# Mutating a nanobody against a DUF7768 domain-containing protein

The target is a DUF7768 domain-containing protein: MKLVYTAISKKLFYFKMHISKFVLEKDCIPLNPYMLWEYFMLDTIERDKIREANNTLVEKADELWVFGEVSDGVLAEIKLAKERQKPIKYFAVVDSKEIKEISKDEIEFEKELENTSKDEL

The starting nanobody, numbered sequentially rather than by an antibody scheme: QVQLQESGGGLVQPGGSLRLSCAASGFNIRYSVMSWVRQAPGEGREWVSSIVVIVDTTYYADSVKGRFTIARDNVKNTLYLLMDSLKSDDTAVYYCARRSIFTGELSWGQGTQVTVSS

Folding the sequences together gives this model.
């Protein structure tokens, strides 16, 4: 089975288990950062080290799947995946439960990235 | 039934070494983040080390980096902590913890005592 890193919009935090189930239903193994890290680790480790940990998982995964709006954190993960020539897929959540594959041209950026070109996807 | 059984703790002199084991049953450690967490008397829990088993990626707290090594044996379904250059500050109960990569479910062992004393 392929390993899939799930780059997930923070707005979809409460949907994290549905996203992992969706990946598993596609016969892939989810590496979902919202499902991996322990409270006691997060309380004792710097945020930059969490980002490094996630970047290592992106590098080890076979593919990157993007869910929802792209933040600067997710954009950094996309850029890393492109640099490592990993397949990237884009998804939206429809009607609060259906996950649908979309084109990169249909991706919305978070507000802080409103001037970012879709060529970076 | 998810079960975690730690062993290998004991009394050791400063500068000594120990190997802790955590025998796991009821799940496959391959699909887990496995962790060691310690708790000294009167203190909160302190994260020590983790491994994302399926990608063999290890993480360490700064206080133990270079001295401790997390490892596993997928055939025996067992997690290890190799502790070298032990200090009195390492005295604690050491717990094995498991988080499922699928569900995020967290499970704990019962702990094993490590005492570093002259």
């Amino acid at each position: 089975m392929k390993l899939v890193y799930t780059a997930i919009s923070k707005k979809l935090f409460y949907f994290k288990m549905h996203i992992s189930k969706f990946v598993l239903e596609k016969d892939c193994i989810p590496l979902n950062p919202y499902m991996l890290w322990e409270y006691f680790m997060l309380d004792t480790i710097e945020r930059d080290k969490i980002r490094e940990a996630n970047n290592t998982l992106v590098e080890k995964a076979d593919e990157l799947w993007v869910f929802g709006e792209v933040s600067d954190g997710v954009l950094a993960e996309i850029k890393l995946a492109k640099e490592r020539q990993k397949p990237i897929k884009y998804f939206a959540v429809v009607d609060s439960k259906e996950i649908k594959e979309i084109s990169k041209d249909e991706i919305e950026f978070e507000k802080e990235l409103e001037n970012t070109s879709k060529d970076e996807l | 039934q998810v079960q975690l059984q730690e062993s290998g703790g004991g009394l050791v002199q400063p500068g000594g070494s120990l190997r802790l084991s955590c025998a796991a049953s009821g799940f496959n450690i391959r699909y887990s983040v496995m962790s060691w967490v310690r708790q000294a008397p009167g203190e909160g829990r302190e994260w020590v080390s983790s491994i994302v088993v399926i990608v063999d990626t290890t993480y360490y707290a700064d206080s133990v980096k270079g001295r401790f090594t997390i490892a596993r044996d997928n055939v025996k379904n067992t997690l290890y902590l190799l502790m070298d250059s032990l200090k009195s500050d390492d005295t604690a109960v050491y717990y094995c913890a498991r988080r499922s990569i699928f569900t995020g479910e967290l499970s704990w062992g019962q702990g094993t005592q490590v005492t570093v004393s002259s």

Every structure here is computed rather than measured, as is every gain, loss or lack of change in binding.

## F102W

Swapping F102 in the nanobody's CDR3 loop for tryptophan weakens predicted binding. The larger ring keeps phenylalanine's contacts with target L24 and P30 and adds I29. However, binder R99 loses its salt bridge to target E38, which may outweigh the gain. The starting design remains the incumbent.

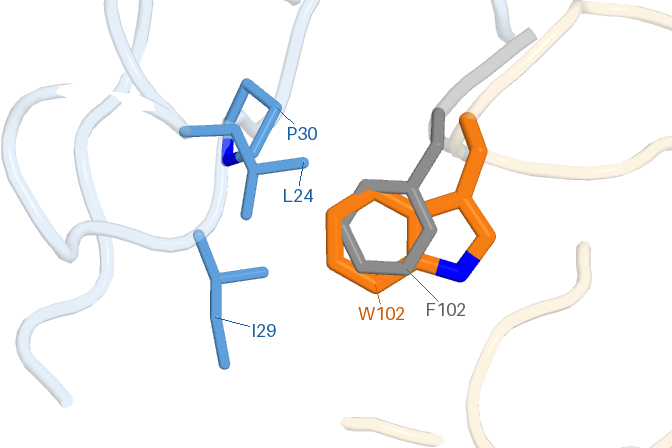
F102W beside target L24, I29 and P30, with the old side chain gray, the new one orange and target residues blue. In every panel, a dashed line is a polar contact in that particular model; only those that persist from model to model count as bonds in the text.

## T57R

With T57R in CDR2, predicted binding is weaker. Arginine rests against target T56 just as threonine does, and binder Y59 gains a hydrogen bond to that residue, so the contacts do not explain the loss. Repulsion from nearby target K60 is one possibility.

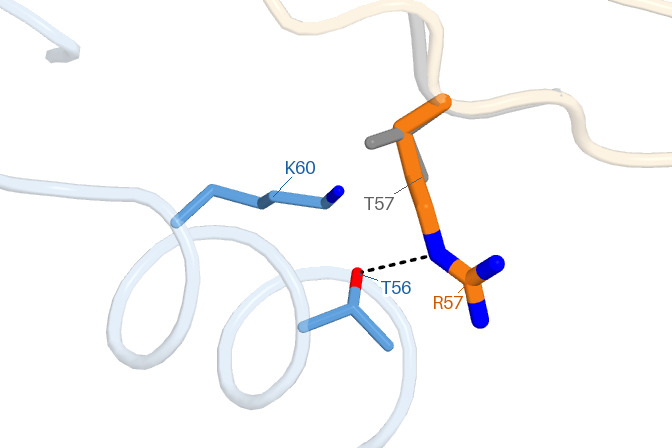
T57R with target T56 and K60.

## L106N

The CDR3 mutation L106N leaves predicted binding about the same. Leucine only grazes target E38 and F40, and asparagine grazes E38, so there seems little to lose. Binder R99 gains a hydrogen bond to the backbone of target M35, but the incumbent stays.

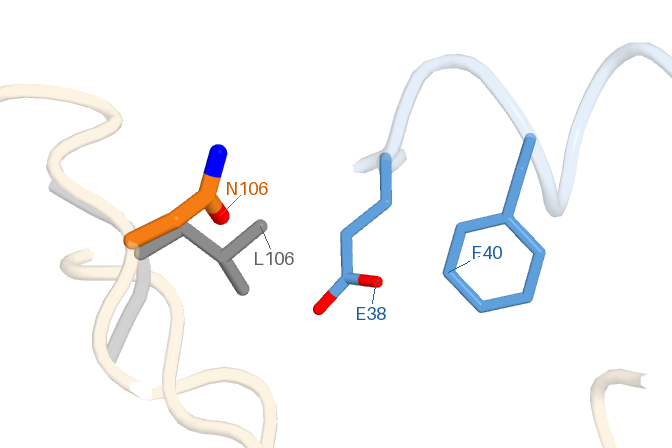
L106N near target E38 and F40.

## Y59E

Predicted binding weakens when Y59 in CDR2 becomes glutamate. Tyrosine lies against target W37 and A53 and hydrogen-bonds to the A53 backbone. Glutamate still touches A53 but loses both W37 and that bond. New hydrogen bonds elsewhere, to target K60 and K49, apparently cannot make up for the tyrosine.

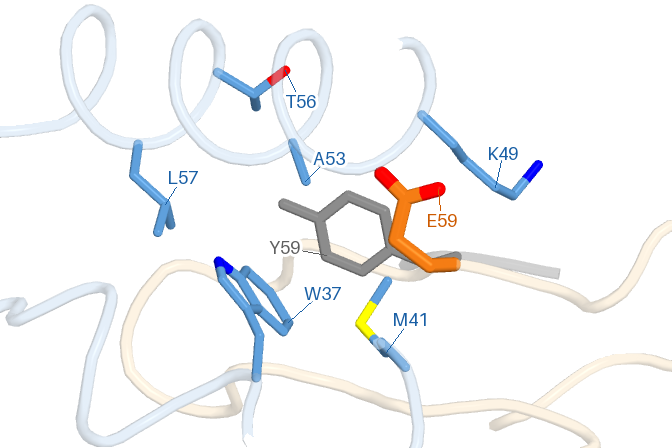
Y59E among target residues including W37, M41 and A53.

## T103V

T103V in CDR3 makes no real difference to predicted binding and is not kept. Valine replaces threonine's hydroxyl with a methyl group, yet either side chain only brushes target M17 and M35. Added contacts from binder Y59 to target M41 and from binder R99 to the target M35 backbone bring no evident benefit.

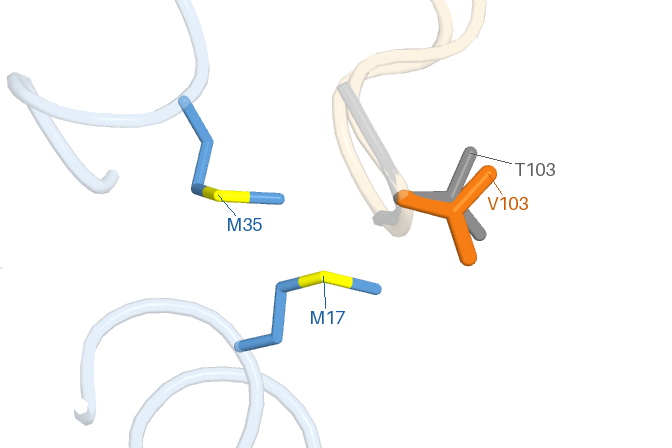
T103V beside target M17 and M35.

## R99H and F102I

This CDR3 pair, R99H and F102I, gives weaker predicted binding. Arginine contacts target L36 and forms a salt bridge with E38, whereas the shorter, mostly neutral histidine meets target Y39 instead. Isoleucine preserves the contacts with target L24 and P30. The lost charge pair is the likelier cause, though neither mutation is tested alone.

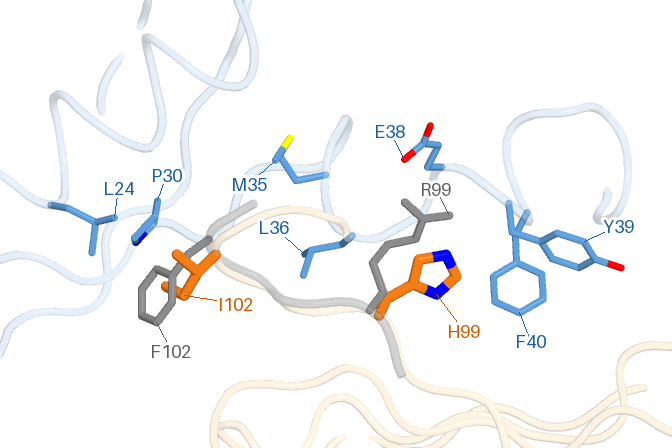
R99H and F102I with target residues including L24, P30, E38 and Y39.

## Y31N and R99D

Combining Y31N in CDR1 with R99D makes predicted binding far weaker, and the mutant cannot be placed reliably on the target. In the incumbent, Y31 only skims target I29, while R99 pairs with target E38. Aspartate would turn that attraction into repulsion, a plausible cause, although Y31N may contribute.

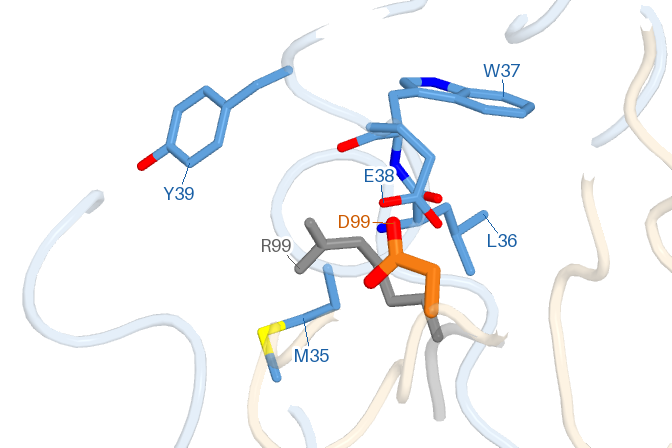
R99D laid onto the earlier design's pose, near target L36 and E38.

## S35P and T103N

The mutant carrying S35P in CDR1 and T103N is predicted to bind more weakly. Serine's faint contacts with target E38 and F40 disappear, while asparagine stays at the fringe of target M17 and M35. Proline restricts the backbone and removes an amide hydrogen, so it may disturb the local fold, but its effect is not isolated.

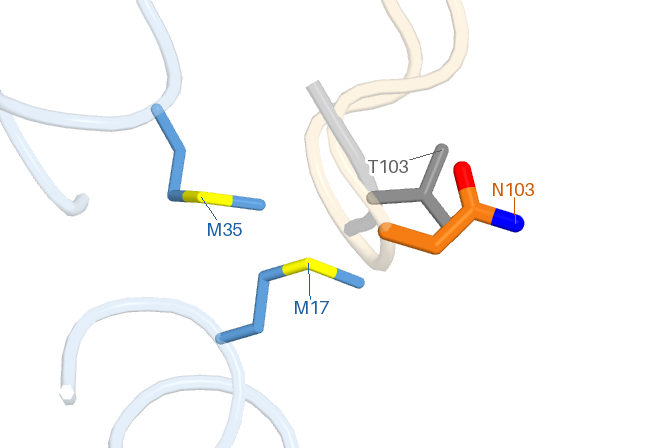
T103N next to target M17 and M35.

## I54N and R99N

Predicted binding is much weaker with I54N in CDR2 and R99N together. No dependable bound arrangement emerges. The incumbent's I54 covers hydrophobic target L3 and I29, a poor setting for a polar amide, and a neutral residue at binder position 99 cannot form the salt bridge. Either loss could matter, or both.

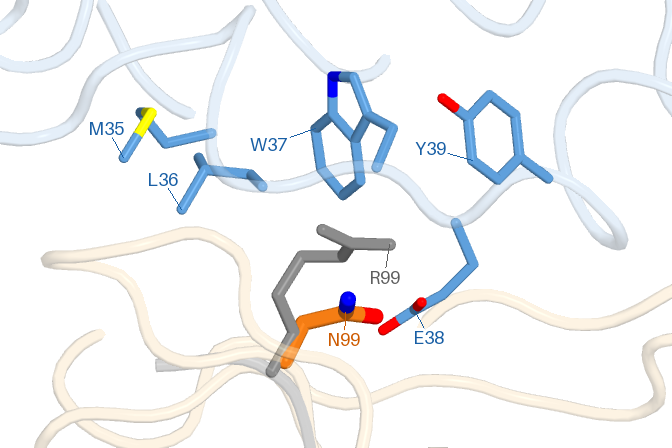
R99N overlaid on the earlier design's pose, with target M35 through Y39.

## T57V and T103D

Together, T57V and T103D leave predicted binding essentially unchanged. Valine keeps the contact with target T56 and adds K60, while aspartate hardly engages target M17 and M35. The mutations could each be neutral or could cancel out. The starting design is still the incumbent.

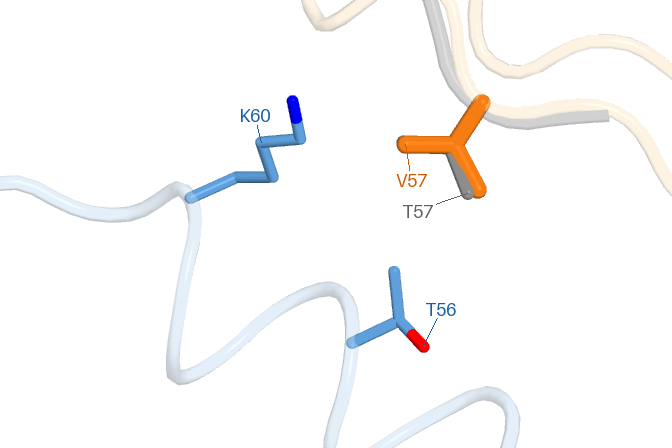
T57V beside target T56 and K60.

## T57L and R99K

Pairing T57L with R99K makes predicted binding stronger. The binder's new leucine reaches beyond target T56 to the target's own L57 and K60, whose long hydrocarbon stem can suit a nonpolar neighbor. Lysine preserves the salt bridge to target E38 and the contact with L36, while adding target M35 and W37.

Elsewhere, binder Y59 picks up target M41, and binder A97 meets target F40. A closer fit with the charge pair intact may explain the gain, but neither mutation can take sole credit. Both carry forward in the new incumbent.

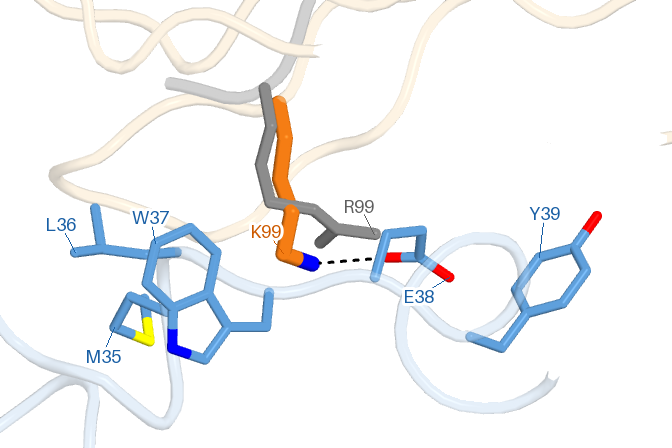
R99K with target M35, L36, W37 and E38.

## I101R and L106I

Introducing I101R and L106I into CDR3 weakens predicted binding sharply, leaving no trustworthy model of the complex. In the incumbent, I101 sits against target L36, and L106 now leans on target E38 and F40. Arginine would bring charge to a hydrophobic contact, and isoleucine's different branching could also spoil the fit.

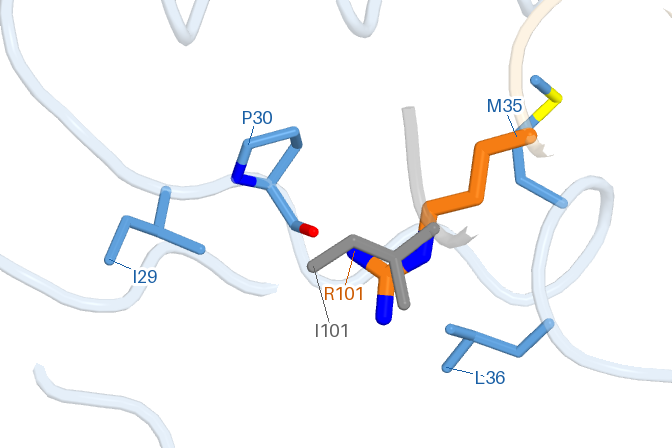
I101R placed on the earlier design's pose, near target M35 and L36.

## I54W and L57Y

With I54W and L57Y in CDR2, predicted binding is far weaker, and the mutant's position on the target is uncertain. The incumbent's I54 fits against target L3 and I29, and its L57 against target T56, L57 and K60. Bulky aromatic rings may overcrowd one or both sites.

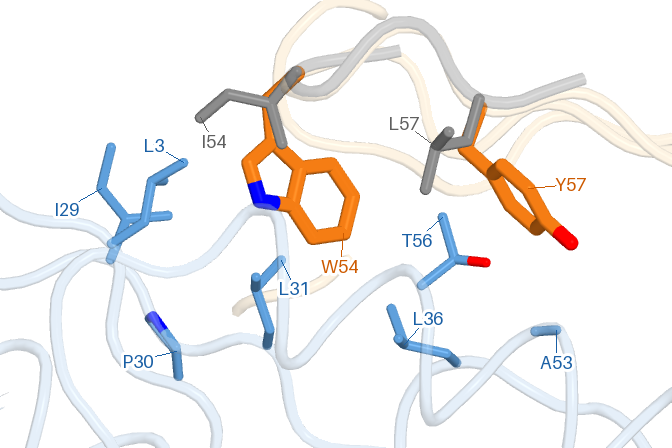
I54W and L57Y with target residues including L3, I29 and T56.

## T103Y

Tyrosine in place of binder T103 gives weaker predicted binding. The ring extends toward target L24 as well as M17 and M35 without settling against any of them. Meanwhile, binder K99 loses target L36 and W37, and binder L106 trades target E38 for Y39. The extra bulk seems to unsettle the rest of CDR3.

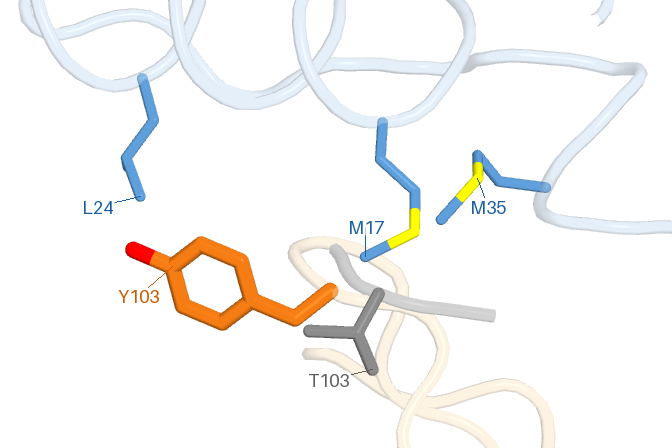
T103Y near target M17, L24 and M35.

## S50T

Predicted binding strengthens with S50T in CDR2. Serine scarcely reaches target M41, whereas threonine nestles against it, probably because the added methyl group suits methionine's nonpolar side chain. Binder W47 also gains target T44. Although binder D62 loses its salt bridge to target K49, this mutant becomes the incumbent, adding S50T to T57L and R99K.

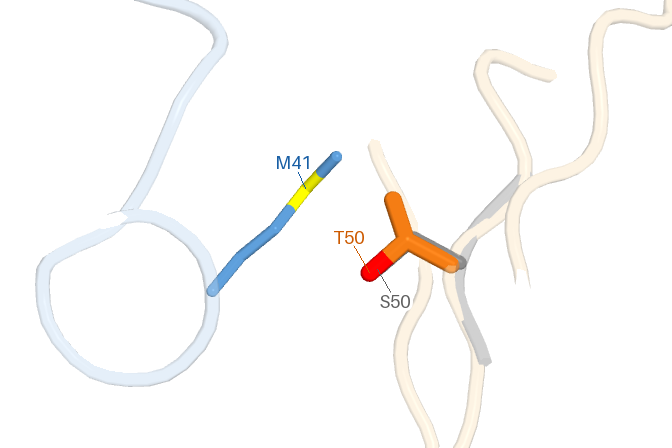
S50T beside target M41.

## T50S and K99R

Restoring starting residues with T50S and K99R weakens predicted binding. Serine again falls short of firm contact with target M41. Arginine keeps the salt bridge to target E38 and hydrogen-bonds to the M35 backbone, but loses lysine's close fit against W37 and E38. Undoing S50T could account for the drop, so this does not establish that lysine beats arginine.

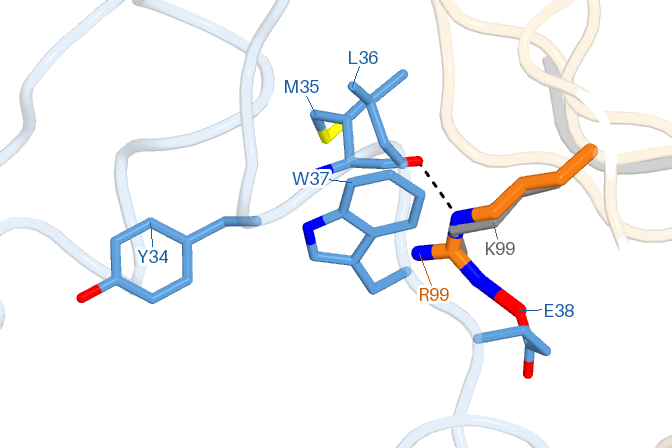
K99R with target Y34 through E38.

## F102W on the incumbent

In this background, F102W leaves predicted binding about level and is not adopted. Tryptophan again adds target I29 to L24 and P30, but this time the salt bridge from binder position 99 survives. That fits the idea that its earlier cost was indirect, and that the larger ring itself offers little.

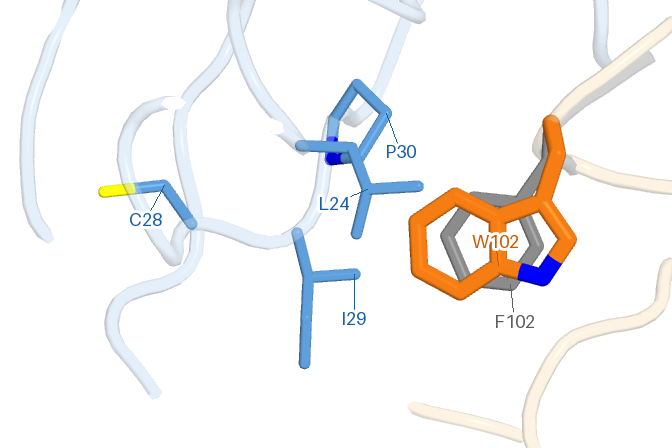
F102W with target L24, C28, I29 and P30.

## What this target wants

The best design overall carries S50T, T57L and R99K: QVQLQESGGGLVQPGGSLRLSCAASGFNIRYSVMSWVRQAPGEGREWVSTIVVIVDLTYYADSVKGRFTIARDNVKNTLYLLMDSLKSDDTAVYYCARKSIFTGELSWGQGTQVTVSS

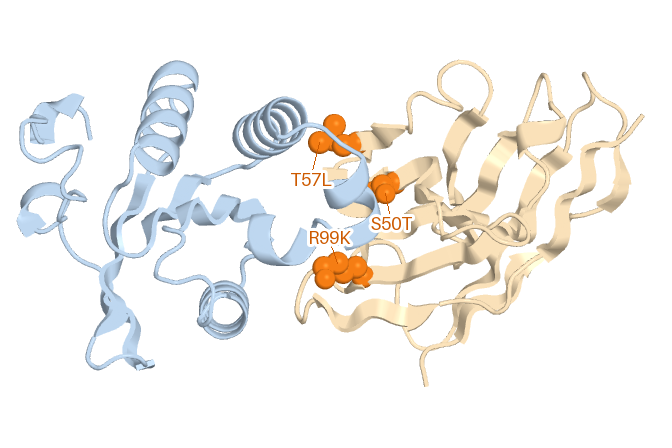
The final complex, with the target pale blue, the binder pale orange and side chains that differ from the start as orange spheres.

Its predicted binding is far stronger than the starting nanobody's, and its interface is modelled with confidence.

The predictions favor a broad, mostly hydrophobic surface. Binder framework residues V37, W47 and W108 gather around target F40, though none of them was mutated. In CDR2, the favored residues are threonine at 50 against target M41, isoleucine at 54 against target L3 and I29, leucine at 57 against target T56 and K60, and tyrosine at 59 across target W37, M41 and A53.

In CDR3, they favor a long, positively charged side chain at 99 to pair with target E38, since every mutant lacking one fares worse, albeit always alongside another mutation. Hydrophobic residues suit position 101, against target L36, and position 102, against target L24 and P30. Position 103 tolerates some small substitutions without gaining from them.

The predictions argue against arginine at binder position 57, glutamate at 59 and tyrosine at 103. From paired mutations alone, they also caution against proline at 35, asparagine at 54, arginine at 101 and large aromatics at both 54 and 57. Overall, they favor modest changes that tighten existing nonpolar contacts while preserving the salt bridge to target E38.